User: The target is an InsJ-like helix-turn-helix domain protein (insertion element IS150) from Nostocales: MTHEANQFQDFESYNVNNGKFLTPFQRKVLLKALQTHLQPEYRRRIEVMLLADRGKSQTHICEILGCSYHMARYWIGVAKAGLAHKWQSVGRIV

The starting binder is a nanobody: EVQLVESGGGLVQAGDSLRLSCTASGRTLDDYAVAWFRQAPGKEREFVSVIILILRTTDYADSVRGRFSISADSAKNTVYLQMNSLKPEDTAVYYCAVSSSYRRGLLRRPESYSHWGQGTQVTVSS

A model of the two together, with the target as the first chain:
Amino acid sequence: MTHEANQFQDFESYNVNNGKFLTPFQRKVLLKALQTHLQPEYRRRIEVMLLADRGKSQTHICEILGCSYHMARYWIGVAKAGLAHKWQSVGRIV
Amino acid sequence: EVQLVESGGGLVQAGDSLRLSCTASGRTLDDYAVAWFRQAPGKEREFVSVIILILRTTDYADSVRGRFSISADSAKNTVYLQMNSLKPEDTAVYYCAVSSSYRRGLLRRPESYSHWGQGTQVTVSS
Repeated sequence: MTHEANQFQDFESYNVNNGKFLTPFQRKVLLKALQTHLQPEYRRRIEVMLLADRGKSQTHICEILGCSYHMARYWIGVAKAGLAHKWQSVGRIV
Repeated sequence: EVQLVESGGGLVQAGDSLRLSCTASGRTLDDYAVAWFRQAPGKEREFVSVIILILRTTDYADSVRGRFSISADSAKNTVYLQMNSLKPEDTAVYYCAVSSSYRRGLLRRPESYSHWGQGTQVTVSS
């Protein structure tokens, strides 16, 4: 991703989640993807990003989805970096 | 504080359709799981359907799957239950309910819901 250093400082505060970091287009794409048949792992990534975008805390997201704190923290970070479209990636994104 | 008002109930014949509405005030439904439950006389409150508005995902009780459809209109802060091919066993008071601190695996349980409407009567005659 080509984002500048200012967006990397936002990663350091992502456990304090106020939401609203997805554009309307990003949200539309993620919601459309959830309407398809997805492997559970990919579905969970999308769900983390959508819940975080609505302001759910990392702790609450883990309770809702049954996912690990590490997984939730990572995908919140991906979304805050503007990389929500990368939900199908196999390797590390950030 | 969220307040829920159900409407659209009535007396219909078997095979008819009916649409129930659940309109919220005080809070937007966008952050809630919103469910319909029903209770027939002498029976326990039964799960009918749920929508998780953030995720736009739905679930249905087996007894209504394929006949009932849950949907939402966020602009009107309203959730709908479209009930097609109604049967006498669908006769009940229908309640809407919301949960803000839900766990997905527990959404069929009435105990997961913190606020309830007063209900609307649906009567299906044969």

Where do they meet?

Reply: At a mostly helical site, where the target's hydrophobic Leu31, Leu34, Leu50, Leu51 and Ile64 lie among charged residues such as Glu47 and Arg54. All three binder CDR loops touch it. Numbering is sequential along each chain, not by an antibody scheme. All structures and binding effects here come from computation rather than measurement.

User: The binder's Tyr102, in CDR3, rests against target Ile64. What does Tyr102Leu do?

Reply: Computed binding goes down, and no reliable pose emerges. Leucine may be a poor substitute for the broad aromatic ring.

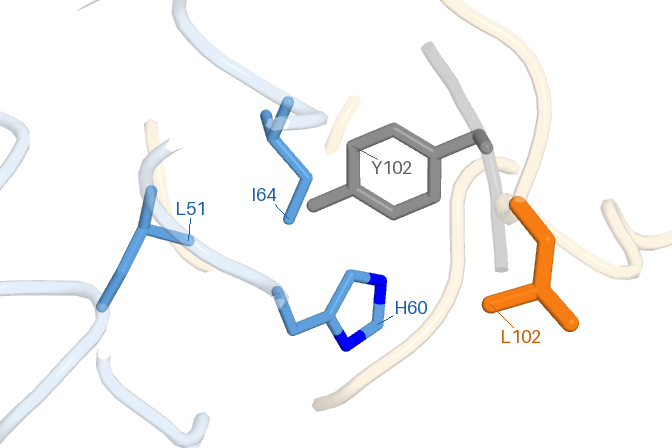
Tyr102Leu overlaid on the earlier pose, with the old side chain gray, the new one orange, and target Leu51, His60 and Ile64 blue. Dashes in these pictures mark polar contacts in a single prediction; some don't hold up in repeat predictions, and the text doesn't count them.

User: In CDR2, Leu55 touches target Leu34, Glu47, Leu50 and Leu51. What about swapping it along with that tyrosine, in Leu55Phe/Tyr102Asp?

Reply: The pair ranks worse and cannot be placed with confidence. A charge beside target Ile64 could be costly, but this trial cannot separate the swaps.

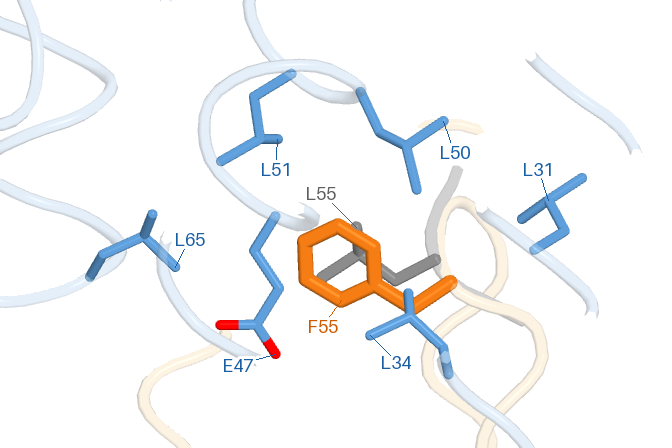
Leu55Phe with target Leu34, Glu47, Leu50 and Leu51.

User: And Arg56Gln/Leu106Arg? Arg56 in CDR2 touches target Leu31 and hydrogen-bonds through its backbone to target Gln35, while Leu106 in CDR3 has no lasting contact.

Reply: Predicted affinity increases, making this the working design. Gln56 still touches target Leu31, and Arg106 finds no steady partner. Binder Ser101, Tyr102 and Arg103 gain contacts with target Ile64, Leu65 and Gly66 respectively, while Leu55 loses target Leu51 and Arg104 loses its salt bridge to target Glu47. CDR3 may sit better, though neither swap can be credited alone.

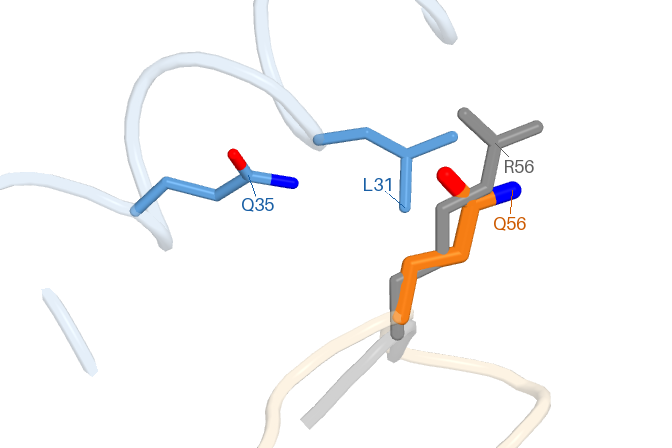
Arg56Gln with target Leu31 and Gln35.

User: Ser101 in CDR3 now hydrogen-bonds to the backbone of target Ile64, and binder Glu111 has no steady contact. How does Ser101Thr/Glu111Ser fare?

Reply: It ranks better and becomes the working design. Thr101 packs against target Ile64 in place of the hydrogen bond, Ser111 stays unengaged, and Tyr102 loses target Leu65. Threonine's extra methyl group plausibly suits its hydrophobic neighbor.

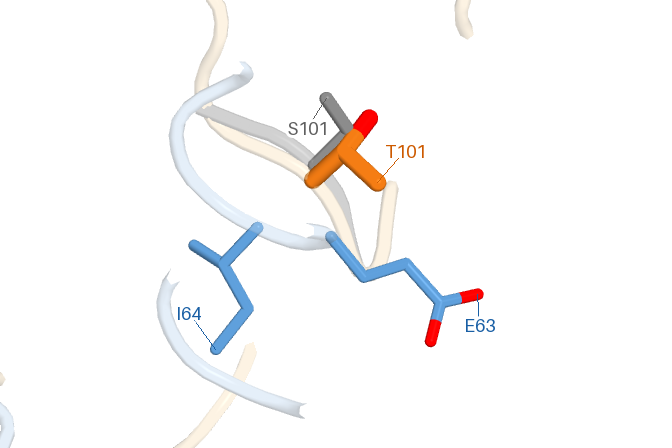
Ser101Thr with target Glu63 and Ile64.

User: What about Ile54Pro/Tyr102Val? Ile54 in CDR2 lies against target Leu51 and Arg54, and Tyr102 both touches target Ile64 and shares a backbone hydrogen bond with it.

Reply: Computed binding drops sharply, with no dependable pose. Proline may distort CDR2, and valine offers much less surface than tyrosine.

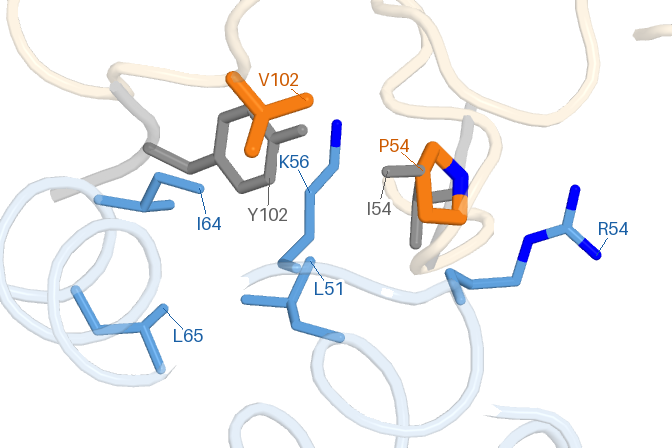
Ile54Pro/Tyr102Val with target Leu51, Arg54 and Ile64.

User: What if Thr101Ser alone removes the methyl group beside target Ile64?

Reply: That is expected to hurt. Serine regains its hydrogen bond to the target Ile64 backbone, and Tyr102 regains target Leu65, yet threonine's packing appears to be worth more. This reversal isolates a benefit from Thr101.

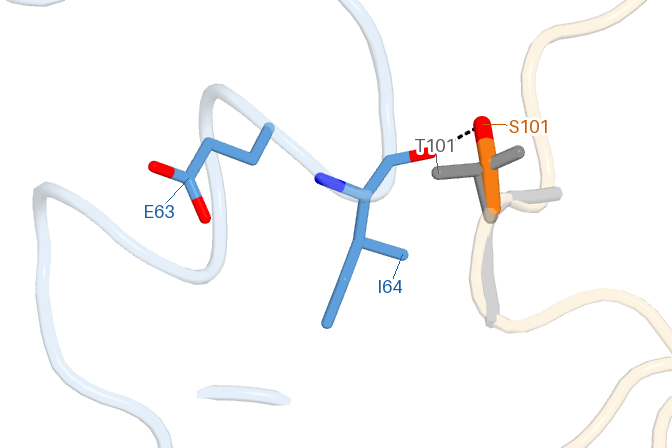
Thr101Ser with target Glu63 and Ile64.

User: And Thr101Ser/Tyr102Leu, changing both side chains that lean on target Ile64?

Reply: It ranks far worse, and its pose is uncertain. The drop is larger than with serine alone, again suggesting that the tyrosine matters.

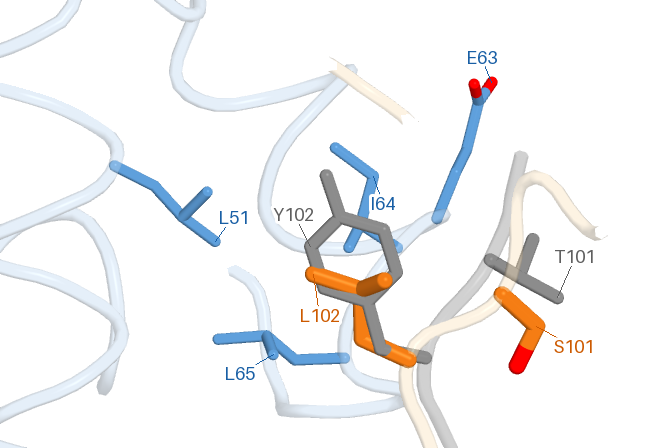
Thr101Ser/Tyr102Leu with target Leu51, Glu63, Ile64 and Leu65.

User: Asp31 in CDR1 currently forms a salt bridge with target Lys56, and Thr101 touches target Ile64. What does Asp31Gln/Thr101Ile do?

Reply: Predicted affinity decreases. Gln31 only grazes target Lys56, while Ile101 keeps the packing. Tyr102 gains target Leu51, and binder Thr57 loses target Leu34. The missing charge pair is a plausible cause, though isoleucine may contribute.

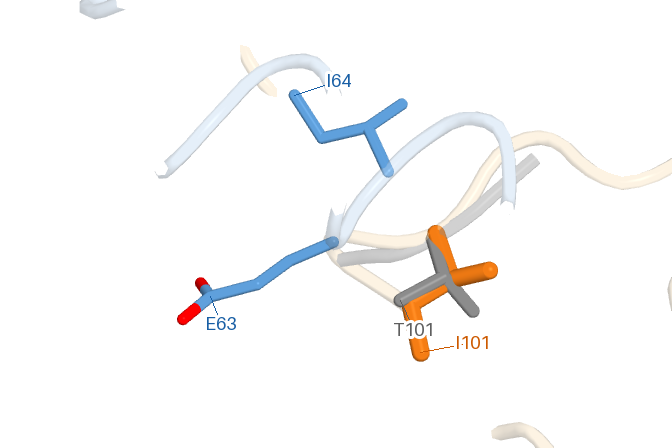
Thr101Ile with target Glu63 and Ile64.

User: How about Leu55Gly/Tyr102Glu? The leucine contacts target Leu34, Glu47 and Leu50, and the tyrosine target Ile64.

Reply: This is predicted to bind far worse, with no trustworthy pose. Deleting one side chain and charging the other probably undermines hydrophobic packing in both loops.

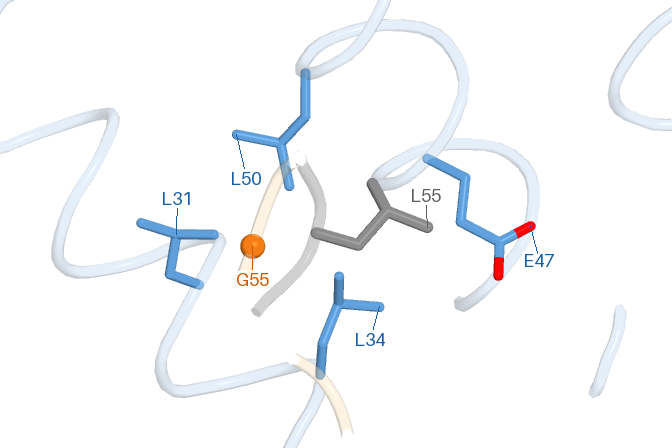
Leu55Gly overlaid on the earlier pose, with target Leu31, Leu34, Glu47 and Leu50.

User: Gln56 touches target Leu31 and now has a backbone hydrogen bond to target Gln35. What about Gln56Arg/Thr101Ser, which also trims the threonine beside target Ile64?

Reply: Computed binding goes down. Arg56 keeps only target Leu31, Ser101 bonds to the target Ile64 backbone, and Asp31 gains a salt bridge to target Arg54. Serine alone already ranks worse, so arginine's part is unclear.

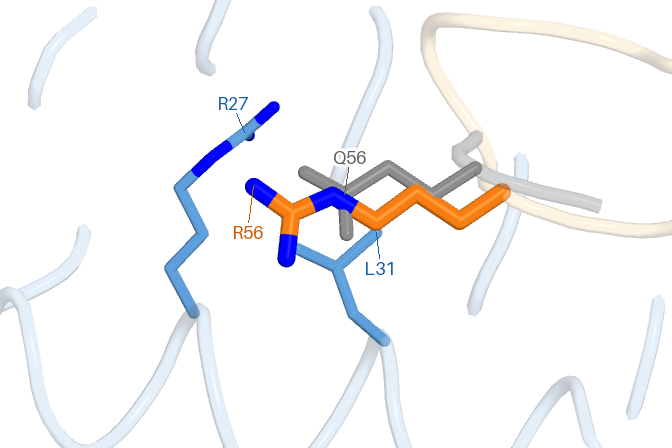
Gln56Arg with target Arg27 and Leu31.

User: And Thr57Val/Arg103Gly? Thr57 in CDR2 touches target Leu34. Arg103 in CDR3 hydrogen-bonds to the backbone of target Glu63 and lies against target Gly66.

Reply: The variant ranks worse. Val57 preserves its contact, while Gly103 instead makes backbone hydrogen bonds with target Arg44 and Ile64. These may not make up for arginine's long reach.

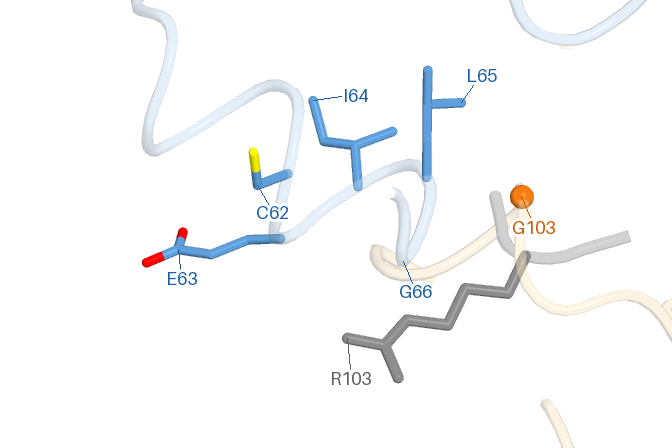
Arg103Gly with target Glu63, Ile64 and Gly66.

User: What does Gln56Val/Thr101Leu do, with the glutamine at target Leu31 and Gln35 and the threonine at target Ile64?

Reply: Predicted affinity falls steeply, and the pose shifts. Val56 scarcely reaches those partners, and Leu101 only brushes target His60. Leu55 gains target Leu51 and Asp31 switches from target Lys56 to Arg54, but Thr57 and Arg103 lose packing. The new shapes may not fit the earlier arrangement.

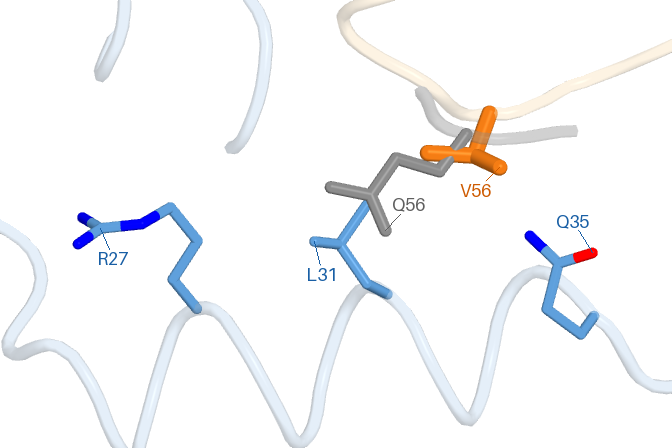
Gln56Val with target Arg27, Leu31 and Gln35.

User: And Leu55Phe alone, where leucine meets target Leu34, Glu47 and Leu50?

Reply: Computed binding goes up markedly, and this becomes the working design. Phe55 keeps those partners, adds target Leu51 and Leu65, and hydrogen-bonds through its backbone to target Gln35. Asp31 also gains a salt bridge to target Arg54. The larger ring probably fills the leucine-rich patch more fully. That points to Asp102 as the trouble in Leu55Phe/Tyr102Asp, although the surrounding sequence differs.

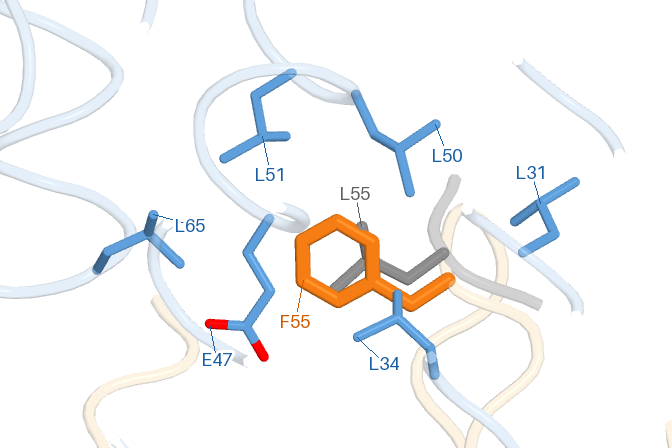
Leu55Phe with target Leu34, Glu47, Leu50, Leu51 and Leu65.

User: What about Thr57Trp/Arg103Ser? Thr57 rests on target Leu34, and Arg103 now spans target Glu63, Leu65 and Gly66.

Reply: It ranks far worse. Both new residues hardly touch the target, and Asp31 loses target Arg54, though Arg104 gains a salt bridge to target Glu47. Tryptophan may be too bulky, serine too short, or both.

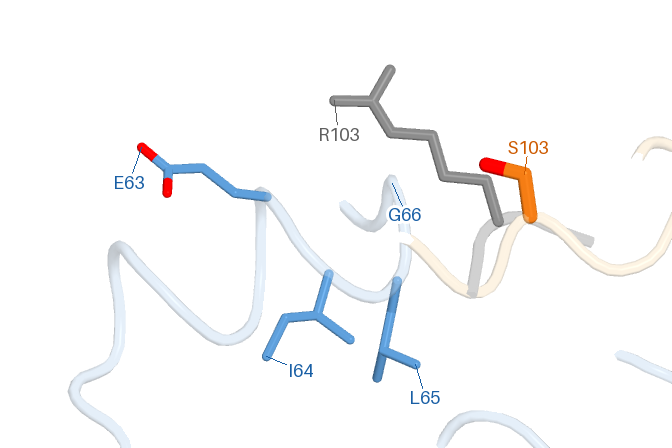
Arg103Ser with target Glu63, Ile64, Leu65 and Gly66.

User: Ile54 sits against target Leu51 and Arg54, and Thr101 against target Ile64. How does Ile54Asp/Thr101His fare?

Reply: It is expected to hurt a great deal. Asp54 keeps target Leu51 and forms salt bridges with target Arg54 and Lys56, while His101 moves to target His60. Binder Asp30 and Arg104 gain contacts, but Phe55 and Tyr102 lose their backbone hydrogen bonds and Thr57 loses its packing. Those losses may outweigh the new charge pairs.

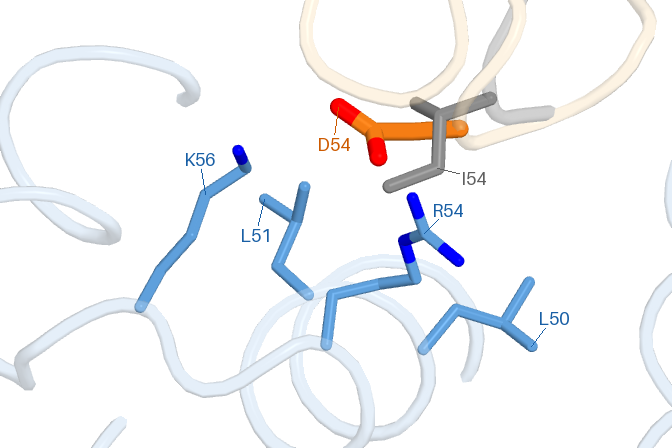
Ile54Asp with target Leu50, Leu51, Arg54 and Lys56.

User: And that same isoleucine swap in Ile54Asp/Arg104Gln? Arg104 in CDR3 touches target Pro40, close to the like charge of target Arg43.

Reply: Predicted affinity decreases. Asp54 touches target Leu51 and pairs with target Arg54, Gln104 makes only faint contact, and Arg103 loses target Glu63 and Leu65. Both Asp54 variants hint that a salt bridge does not repay the cost of putting a charge against leucine, but neither isolates it.

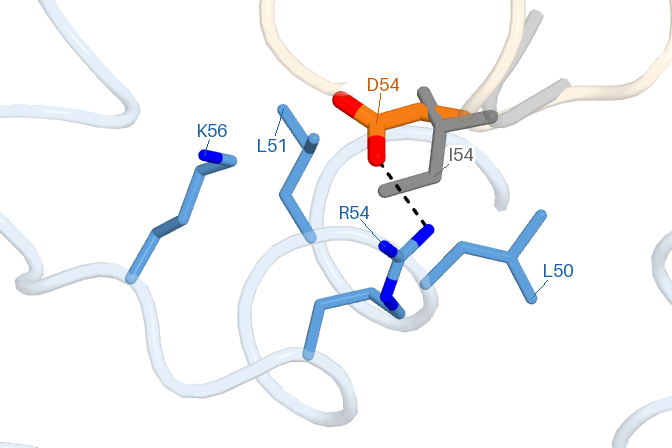
Ile54Asp beside target Leu51, Arg54 and Lys56.

User: Gln56 now has just its backbone bond to target Gln35, and Arg104 remains by target Pro40. What does Gln56Ile/Arg104Ile do?

Reply: It is predicted to bind much worse, in a shifted pose. Ile56 meets target Phe11, binder Leu53 and Ser74 meet target Tyr14, and Ile104 has no stable partner. Phe55, Thr57 and Thr101 all lose contacts. The added hydrophobic surface may encourage a poorer docking arrangement.

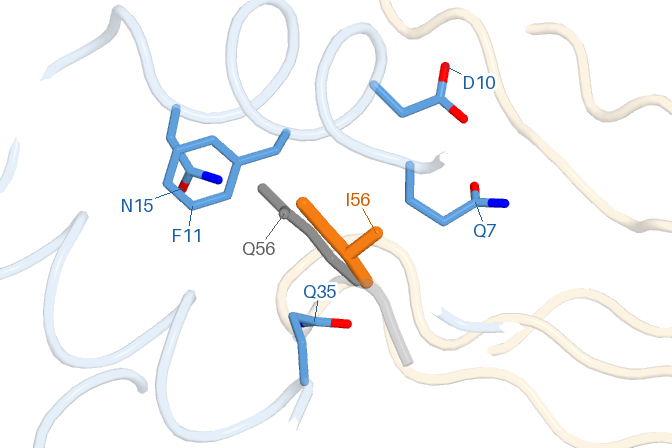
Gln56Ile with target Phe11, Asn15 and Gln35, the old binder overlaid on the new pose.

User: How about Gln56Gly/Arg103Asn, shortening the residue at target Gln35 and the one across target Glu63, Leu65 and Gly66?

Reply: Computed binding goes down. Both replacements only skim the target. Ile54 loses target Leu51, Phe55 loses target Leu65, and Thr101 trades packing for a hydrogen bond. A more flexible CDR2 or a shorter reach from CDR3 could loosen the fit.

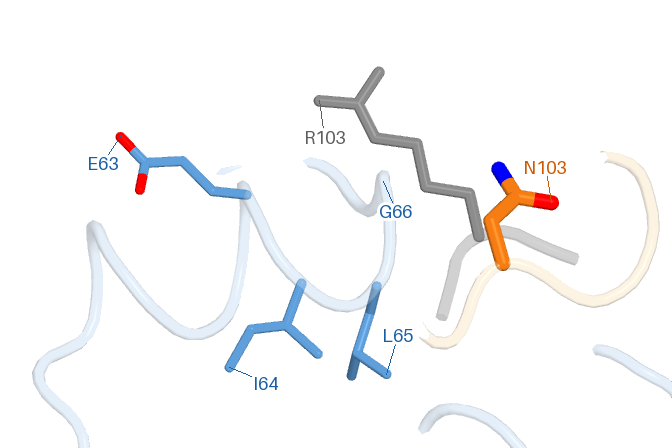
Arg103Asn with target Glu63, Ile64, Leu65 and Gly66.

User: And Gln56Ala/Tyr102Leu, at the contacts with target Gln35 and Ile64?

Reply: This ranks worse. Both new residues keep the old contacts, so these do not explain the result. The cost may be indirect, since Thr101 loses target Ile64 and Arg103 loses its bond to target Glu63.

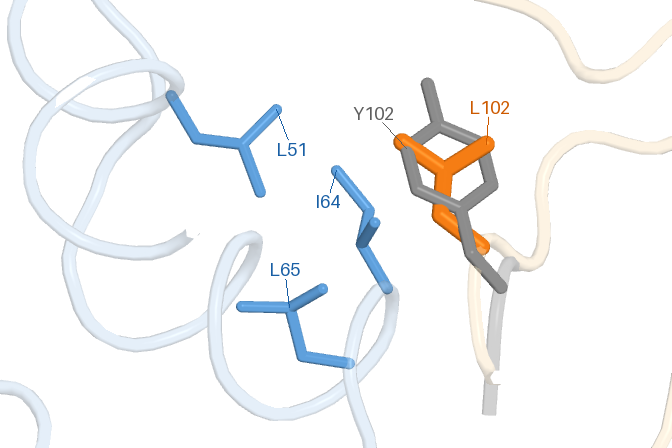
Tyr102Leu with target Leu51, Ile64 and Leu65.

User: Which design comes out best overall?

Reply: The one carrying Leu55Phe/Arg56Gln/Ser101Thr/Leu106Arg/Glu111Ser, which ranks far better than the start and has a confidently predicted interface: EVQLVESGGGLVQAGDSLRLSCTASGRTLDDYAVAWFRQAPGKEREFVSVIILIFQTTDYADSVRGRFSISADSAKNTVYLQMNSLKPEDTAVYYCAVSSTYRRGRLRRPSSYSHWGQGTQVTVSS

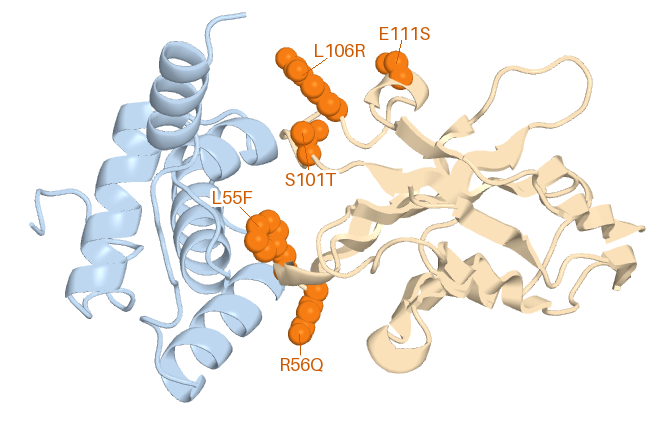
The final complex, with the target pale blue, the binder pale orange and side chains that differ from the start as orange spheres.

User: What does this target want from a binder?

Reply: The predictions favor close hydrophobic packing with polar contacts around it. The clearest preferences, each isolated by a single swap, are phenylalanine at binder position 55 on the target's leucine patch, and threonine at 101 and tyrosine at 102 against target Ile64.

With less certainty, because the evidence comes from paired swaps, they favor an acidic Asp31 facing target Arg54 and Lys56, a hydrophobic Ile54 on target Leu51, a polar Gln56 by target Gln35, a small Thr57 on target Leu34, and a long Arg103 reaching the backbone of target Glu63.

They argue against smaller or acidic residues at binder position 102, serine or bulky residues at 101, glycine at 55, proline or aspartate at 54, valine or isoleucine at 56, and short side chains at 103. An extra salt bridge or hydrogen bond is not in itself expected to help if it costs the central packing.